# Mutating a nanobody against a cupin

The target is a cupin from the Bacteroidota/Chlorobiota group, possibly just one domain of it: MKNNLFERPQDLNDKFEHFLTLFPDNIESENYNDSDENKSGIQIERIISAGHITPEGRWLEQEKNEWVILIKGNADILFFDESKFLLNAGDHLFIPAGVKHRVTKTSSDPECIWLAVHFKS

The starting binder is a nanobody, numbered sequentially rather than by an antibody scheme: EVQLVESGGGLVQAGGSLRLSCVASGITVFYAEMAWYRQPPGNERDWVATIIGLATSKADSVKGRFTVSRDNAKNTLYLQMNSLEPEDTATYYCWDENRKIWGQGTLVTVSS

Predicted complex (target, then binder):
Amino acid sequence: MKNNLFERPQDLNDKFEHFLTLFPDNIESENYNDSDENKSGIQIERIISAGHITPEGRWLEQEKNEWVILIKGNADILFFDESKFLLNAGDHLFIPAGVKHRVTKTSSDPECIWLAVHFKS
Amino acid sequence: EVQLVESGGGLVQAGGSLRLSCVASGITVFYAEMAWYRQPPGNERDWVATIIGLATSKADSVKGRFTVSRDNAKNTLYLQMNSLEPEDTATYYCWDENRKIWGQGTLVTVSS
């Protein structure tokens, strides 16, 4: 089925972050149950954000590796080691599993559109 | 109109485990930043954990013991609570940051 990353839900607030699962981690297998080997280990999301930031004093981390590309807009990402990346459309990052980071800026005009690929090591 | 309904609370002995659920209804898509808060008896609500997409952040007091997760296909947020202590006794609430909506809460009582 064909979809478009730029299609936007109409009911989003002024400052927001919206996730749409494009490729779920729960693809069935004949042995699917409660183990990691029953999942693909890959998840793909489209993210739309406009003005949303990770609050100061909070740090995000995740179980899977993340490759993320900013398709539209501009944004800043701060890592716990104080590395800061200023992103424009077309820029992409690899965020290893367990690495603490914060989104410190997302543009509202234009809003940010991201594509994120999450995968196990 | 979005409504959040928590469940899974109850009485548990110290050292035990519980899994809380928060089901969103009245929407077709479960969005962005979700969180768990807790309100101990006679106290203010305290932040417990946040999930944004697959990324999480947790209060120091629950690090290593609680895990927040979600199942977007079921519009459900989870809080897995392990190694529970009496200090974890509280009413637990889920929070939708995008819509600024609280759930009604589910009571967790941890006995000695």

All structures and effects on binding described here are computed, not measured.

## 1. Y31W/L54Y

In the starting binder, Y31 in CDR1 rests against target H18, and L54 in CDR2 lies against target Q43 and H118. The binder bearing Y31W/L54Y is predicted to stick less well, so the starting sequence remains the working design. The mutant cannot be placed reliably on the target. Both side chains grow, so crowding is plausible, but neither mutation can be singled out.

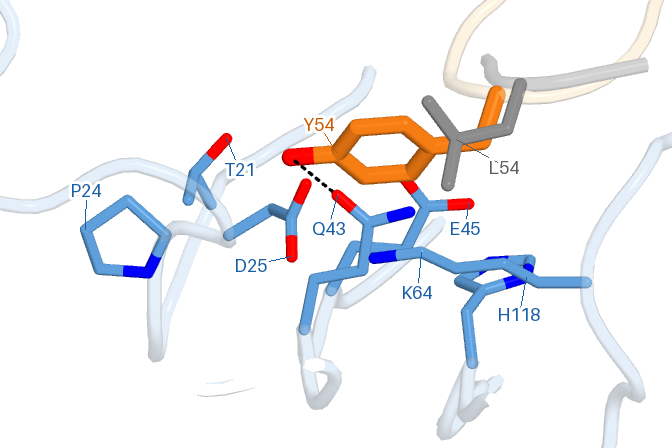
L54Y near target Q43, E45 and H118, with the old side chain in gray, the new one in orange and target residues in blue. Throughout, dashed lines are the polar contacts of just the one model drawn; the text follows the consensus of the predictions, so the two can differ.

## 2. Y31R

This mutant changes only binder Y31, the neighbor of target H18. Swap in Y31R and the predicted binding becomes much stronger, making this the working design. The binder settles into a different position, where R31 contacts both target H18 and F19 and forms a backbone-to-backbone hydrogen bond with F19. A long, flexible side chain probably fits along this target strand more easily than an aromatic ring.

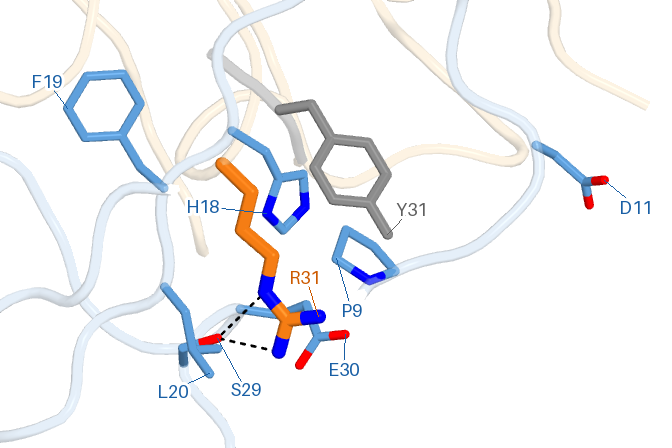
Y31R with target H18, F19 and L20.

## 3. E33N/N98R

Binder E33 in CDR1 hydrogen-bonds to target H52, though it sits near the similarly charged target E17. Binder N98 in CDR3 touches target L12 and hydrogen-bonds to N13 and the E17 backbone. For predicted binding, E33N/N98R is strongly detrimental. No dependable bound arrangement emerges. Disturbing two hydrogen-bonding sites at once may outweigh any relief of charge repulsion.

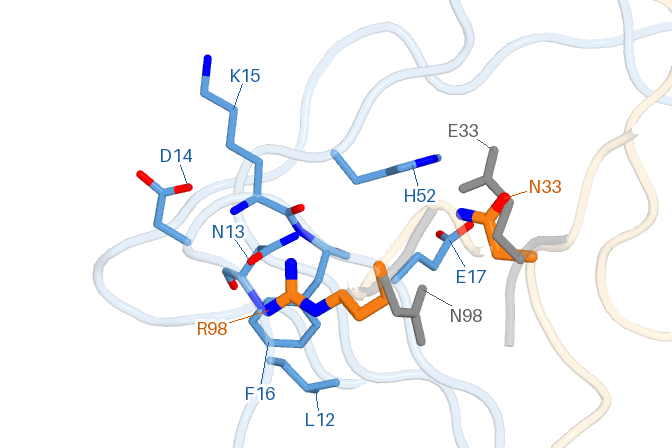
E33N/N98R overlaid on the earlier design's pose, near target N13, E17 and H52.

## 4. R31K/R99H

Binder R31 lies along target H18 and F19, while R99 in CDR3 only brushes target Q10 through N13. The prediction for R31K/R99H is essentially no change in affinity, and the working design stays. K31 keeps the same contacts, including the backbone bond, and H99 remains peripheral. Binder Y37 and N72 gain hydrogen bonds to target R58 and the S29 backbone, respectively. Lysine, also long and flexible, seems a reasonable substitute at 31.

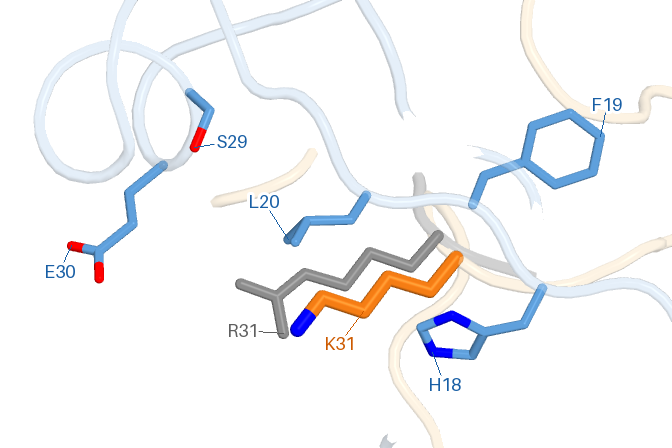
R31K with target H18, F19 and L20.

## 5. G53F/L54G

In the binder's CDR2, G53 grazes target F19 and E45, and L54 leans on target Q43 and H118. The binder bearing G53F/L54G is predicted to stick far less well, and its placement becomes uncertain. The pair adds a ring where there was no side chain and removes a contacting side chain next door. Either could be costly, as could moving the loop's flexible glycine.

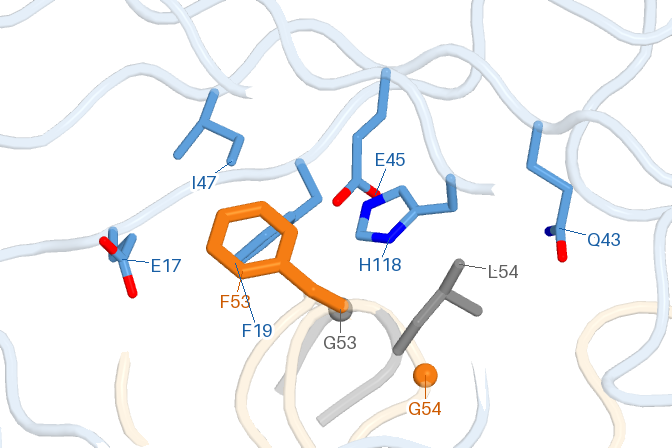
G53F/L54G overlaid on the earlier design's pose, near target F19, Q43, E45 and H118.

## 6. T28V/R31T

Binder T28 in CDR1 has no consistent partner, whereas R31 engages target H18 and F19. Swap in T28V/R31T and the model gives a much weaker binder. The nanobody moves, and neither new residue holds a lasting contact. Binder I52 and N98 also lose their contacts with target E17. A short, branched threonine at 31 is the likelier culprit, although the mutations are not separated.

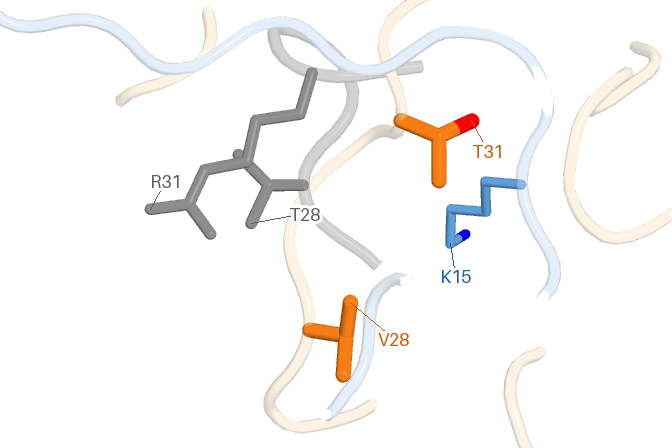
T28V/R31T near target K15, with the old binder overlaid on the new pose.

## 7. E97M

Binder E97 in CDR3 makes only a glancing contact with target N13. For predicted binding, E97M is severely detrimental, and the model finds no convincing complex. So slight a contact does not explain the loss. The glutamate may instead help shape CDR3.

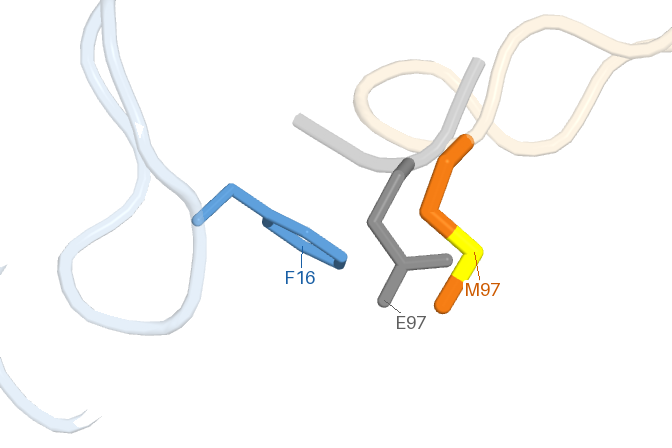
E97M near target F16.

## 8. E33T

Binder E33 both rests against and hydrogen-bonds to target H52, with target E17 nearby. The predicted outcome of E33T is a loss of affinity. T33 hardly reaches H52, binder R31 loses its hold on target F19, and binder N98 loses a hydrogen bond to target N13. New contacts from binder Y37 to target R58 and from N98 to target F16 do not compensate. Glutamate's reach to H52 appears worth the nearby negative charge.

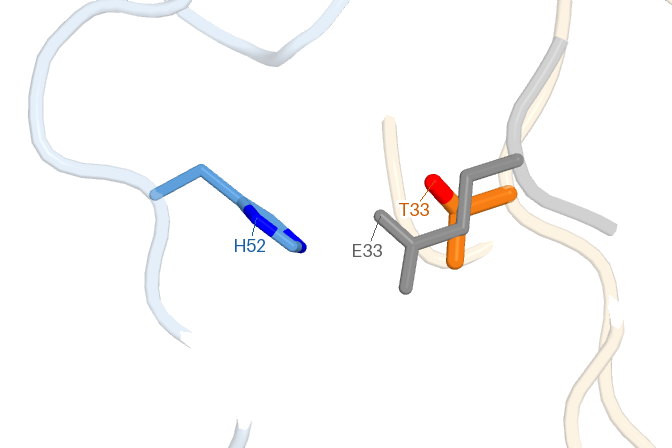
E33T beside target H52.

## 9. G53R/R99Q

Binder G53 lightly touches target F19 and E45, and R99 skims target Q10 through N13. The binder bearing G53R/R99Q is expected to stick less well than the working design. R53 looks productive: it contacts target F19, hydrogen-bonds to T21 and forms a salt bridge with E45. Q99 stays marginal. However, binder R31 loses its contacts with target H18 and F19, including the backbone bond. A large residue at 53 may win its own contacts at CDR1's expense.

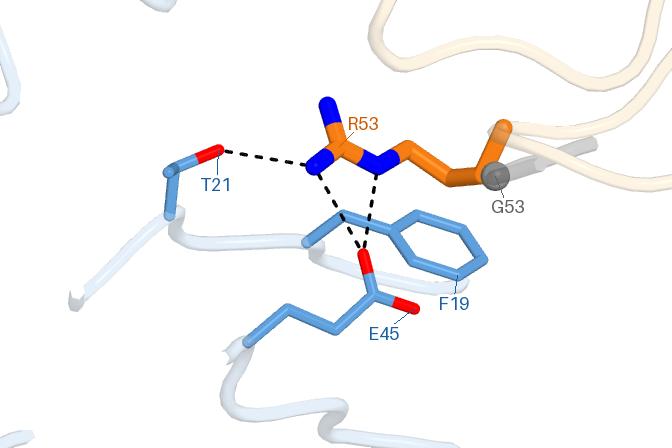
G53R with target F19, T21 and E45.

## 10. F30R/R99K

Binder F30 in CDR1 lies against target Y32, N33 and D34, while R99 sits loosely beside target Q10 through N13. Swap in F30R/R99K and the predicted result is a stronger binder, which becomes the working design. R30 now grazes target F19, T21 and I27, and K99 hydrogen-bonds to the target D11 backbone. That bond may help, as may added positive charge near an acidic surface, but the credit cannot be divided.

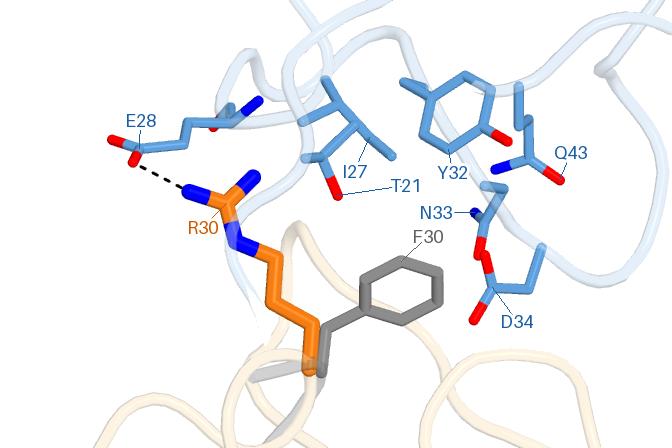
F30R among target T21, I27, E28, Y32, N33 and D34.

## 11. L54Y/N98R

Binder L54 contacts target Q43 and H118, and N98 hydrogen-bonds to target N13 and the E17 backbone. For predicted binding, L54Y/N98R is detrimental. Y54 adds a contact with target E45, while R98 keeps the E17 bond and reaches target F19 but gives up N13. Binder R31 loses its backbone bond to F19, and binder A55 leaves target Q62. The larger side chains may be disturbing their neighbors' fit.

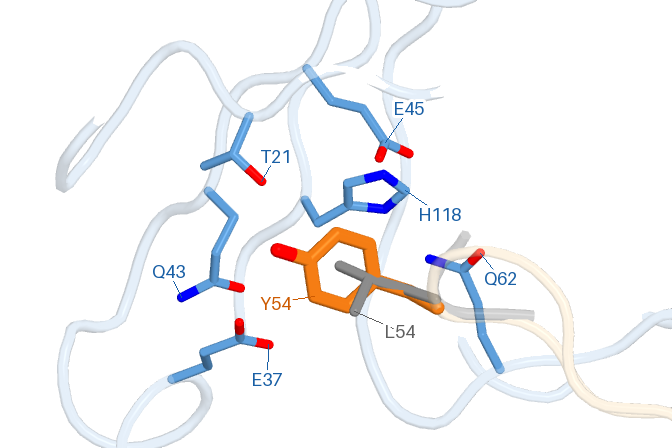
L54Y with target Q43, E45, Q62 and H118.

## 12. R31M/L54Q

Besides contacting target H18 and F19, binder R31 now forms a salt bridge with target E28. Binder L54 still meets target Q43 and H118. The prediction for R31M/L54Q is about the same affinity, so the working design is unchanged. M31 loses the salt bridge but keeps the other interactions, while Q54 hydrogen-bonds to Q43 and stays against H118. Binder I52 and A55 lose contact with target L60 and Q62, respectively. Shape may matter more than charge at 31, unless Q54 is masking a cost.

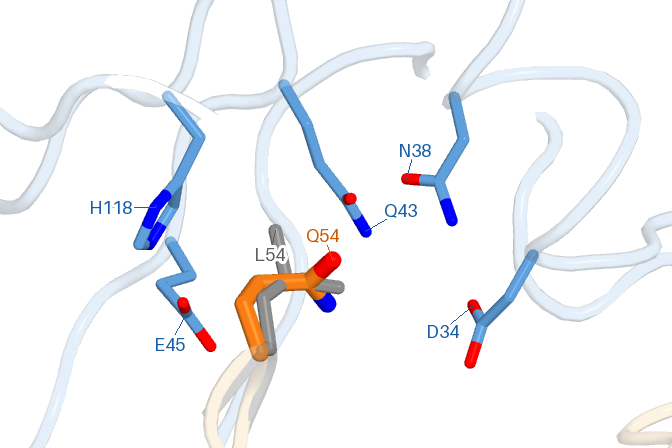
L54Q with target Q43, E45 and H118.

## 13. S57D

Binder S57 in CDR2 hydrogen-bonds to the target W59 backbone and nestles against L60. The binder bearing S57D is predicted to stick far less well, with no trustworthy bound position. Serine's small hydroxyl side chain probably suits this spot, whereas aspartate is larger, charged and normally unable to donate a hydrogen bond.

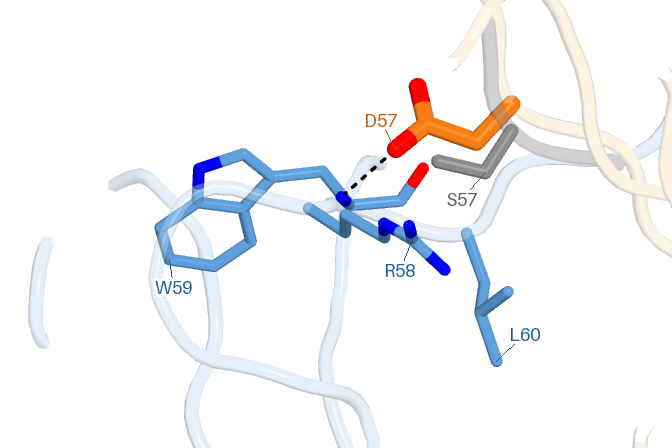
S57D beside target R58, W59 and L60.

## 14. I52V

Binder I52 in CDR2 contacts target E17, F19 and L60. Swap in I52V and the modelled binding is much like that of the working design, which keeps isoleucine. V52 retains only F19, while binder N72 picks up target Y32. Hydrophobic contact with F19 may be the main requirement here.

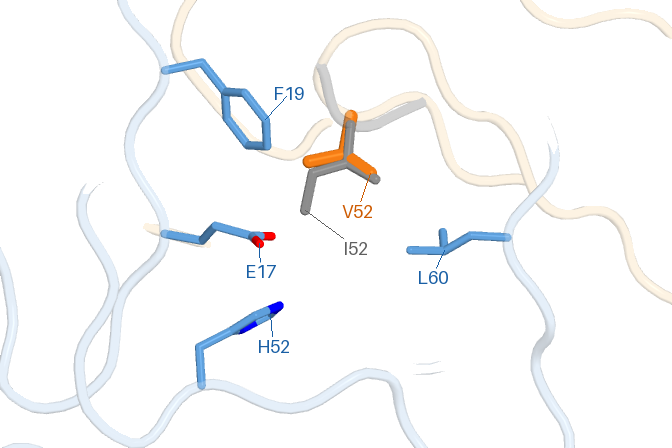
I52V among target E17, F19, H52 and L60.

## 15. R30L/T56I

Binder R30 brushes target F19, T21 and I27, and T56 in CDR2 shares a backbone hydrogen bond with target E61. For predicted binding, R30L/T56I is strongly detrimental. I56 preserves that bond, L30 turns to target Y32, and binder R70 gains hydrogen bonds to target D34. These contacts do not explain so large a drop. Losing either the charge at 30 or the hydroxyl at 56 could contribute.

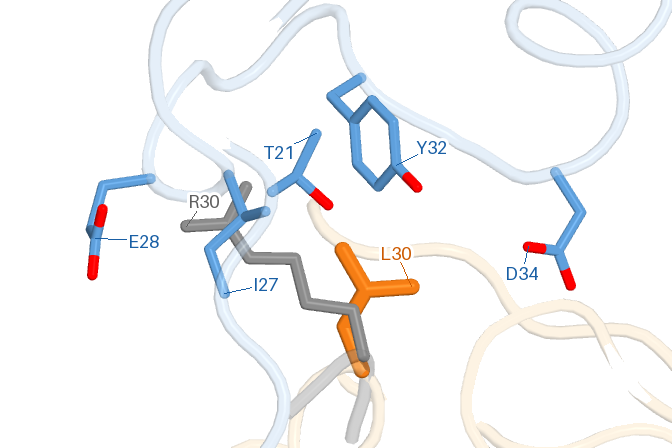
R30L among target T21, I27, E28, Y32 and D34.

## 16. R31Y

Binder R31 contacts target H18 and F19 and pairs with E28. The predicted outcome of restoring the starting tyrosine is a loss of affinity. Y31 keeps the H18 and F19 contacts, including the backbone bond, and adds target L20, but has no salt bridge. The backbone bond is therefore not the whole story. Since methionine was tolerated alongside L54Q, the ring's rigidity may matter as well as the missing charge.

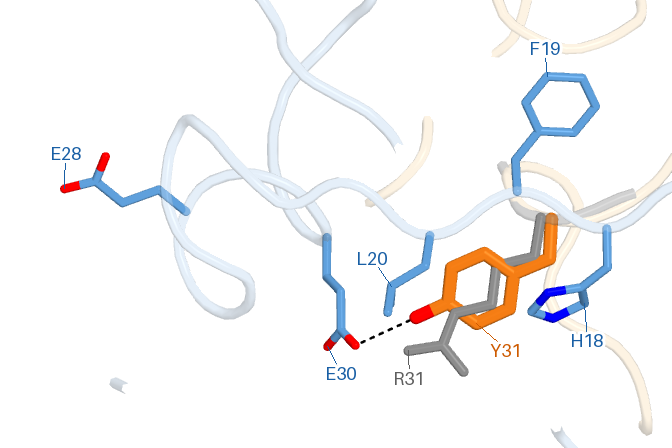
R31Y with target H18, F19, L20 and E28.

## 17. T28I

Binder T28 has no persistent contact with the target. The binder bearing T28I is predicted to stick better and becomes the working design. I28 only grazes target E28, while binder A55 loses target Q62 and binder R70 loses a salt bridge with target D34. The contacts do not account for the gain, which might come from a subtle change in CDR1's shape.

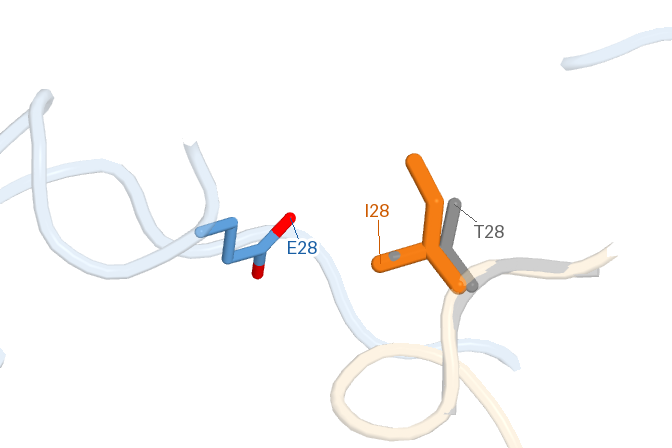
T28I beside target E28.

## 18. S57I

Binder S57 again bonds to the target W59 backbone and touches L60. Swap in S57I and the predicted binding becomes much weaker. I57 still meets L60, but the hydrogen bond disappears and the binder shifts. Binder R30 and R31 lose salt bridges with target E45 and E28, respectively, and new contacts from binder L54, A55 and R70 do not make up the difference. Together with S57D, this suggests a need for a small hydrogen-bond donor.

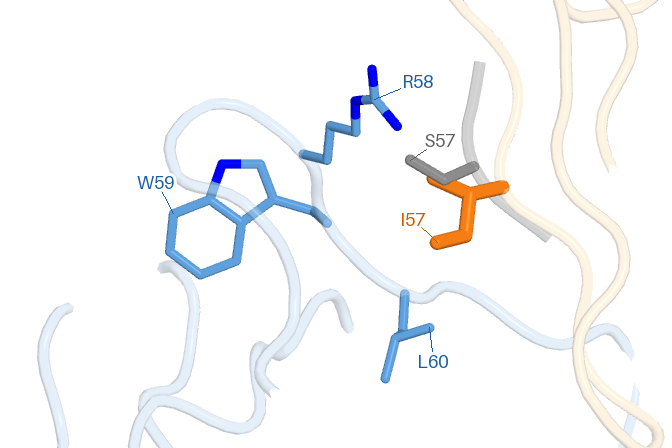
S57I beside target R58, W59 and L60.

## 19. R31Y

With I28 now in place, binder R31 still engages target H18, F19 and E28. For predicted binding, R31Y is strongly detrimental in this background. Y31 again keeps the backbone bond and adds target L20 while losing the salt bridge, and binder A55 regains target Q62. The similar contacts leave the larger penalty unexplained, but both reversions support arginine over tyrosine.

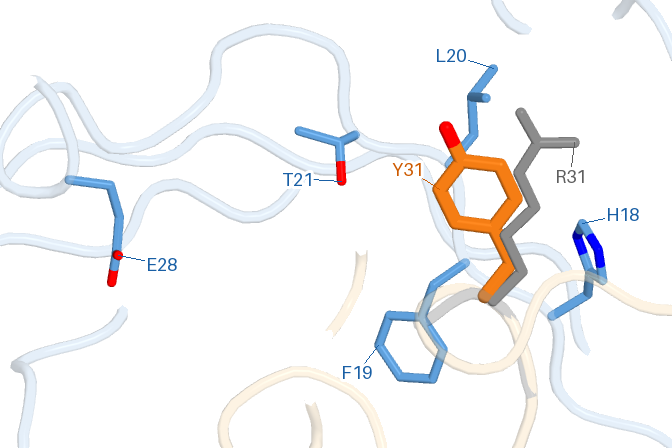
R31Y with target H18, F19, L20, T21 and E28.

## What the target wants

The best design overall carries T28I/F30R/Y31R/R99K. It is predicted to bind far better than the starting nanobody, with a confidently modelled interface: EVQLVESGGGLVQAGGSLRLSCVASGIIVRRAEMAWYRQPPGNERDWVATIIGLATSKADSVKGRFTVSRDNAKNTLYLQMNSLEPEDTATYYCWDENKKIWGQGTLVTVSS

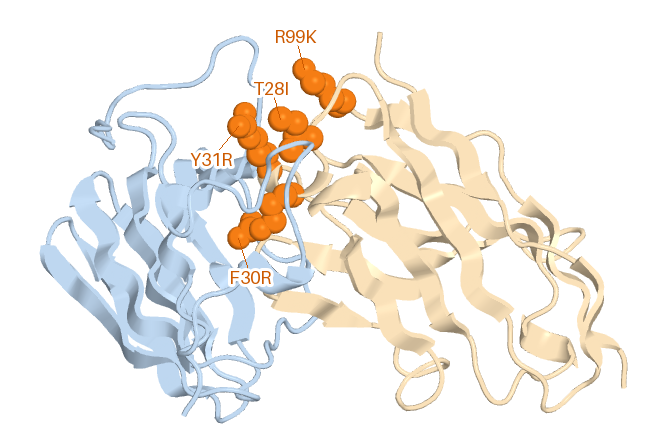
The final complex, with the target in pale blue, the binder in pale orange and side chains that differ from the start as orange spheres.

In CDR1, the predictions favor a long, flexible side chain at binder position 31, lying along target H18 and F19 with a backbone bond to F19. Arginine also pairs with target E28, although lysine and methionine are tolerated in double mutants. Binder R30 forms a salt bridge with target E45 in the final model, and E33 supplies the reach to bond with target H52. Isoleucine is favored at 28, for unclear reasons.

In CDR2, they favor isoleucine or valine at 52 against target F19, glycine at 53, and a medium-sized leucine or perhaps glutamine at 54 against target Q43 and H118. Binder T56 and S57 bond to the backbone of target E61 and W59, respectively, and both replacements for the serine are costly.

In CDR3, they favor keeping E97, along with N98 for its bonds to target N13 and E17. Position 99 seems more permissive, with lysine carried forward. Framework residues Y37 and W47 complete the interface at target R58.

The predictions argue against aromatic or short side chains at 31, shortening E33 and enlarging S57. On the evidence of double mutants, bulky residues at 53, 54 and 98 are also best avoided, since their extra contacts can come at the expense of the bond between binder R31 and target F19.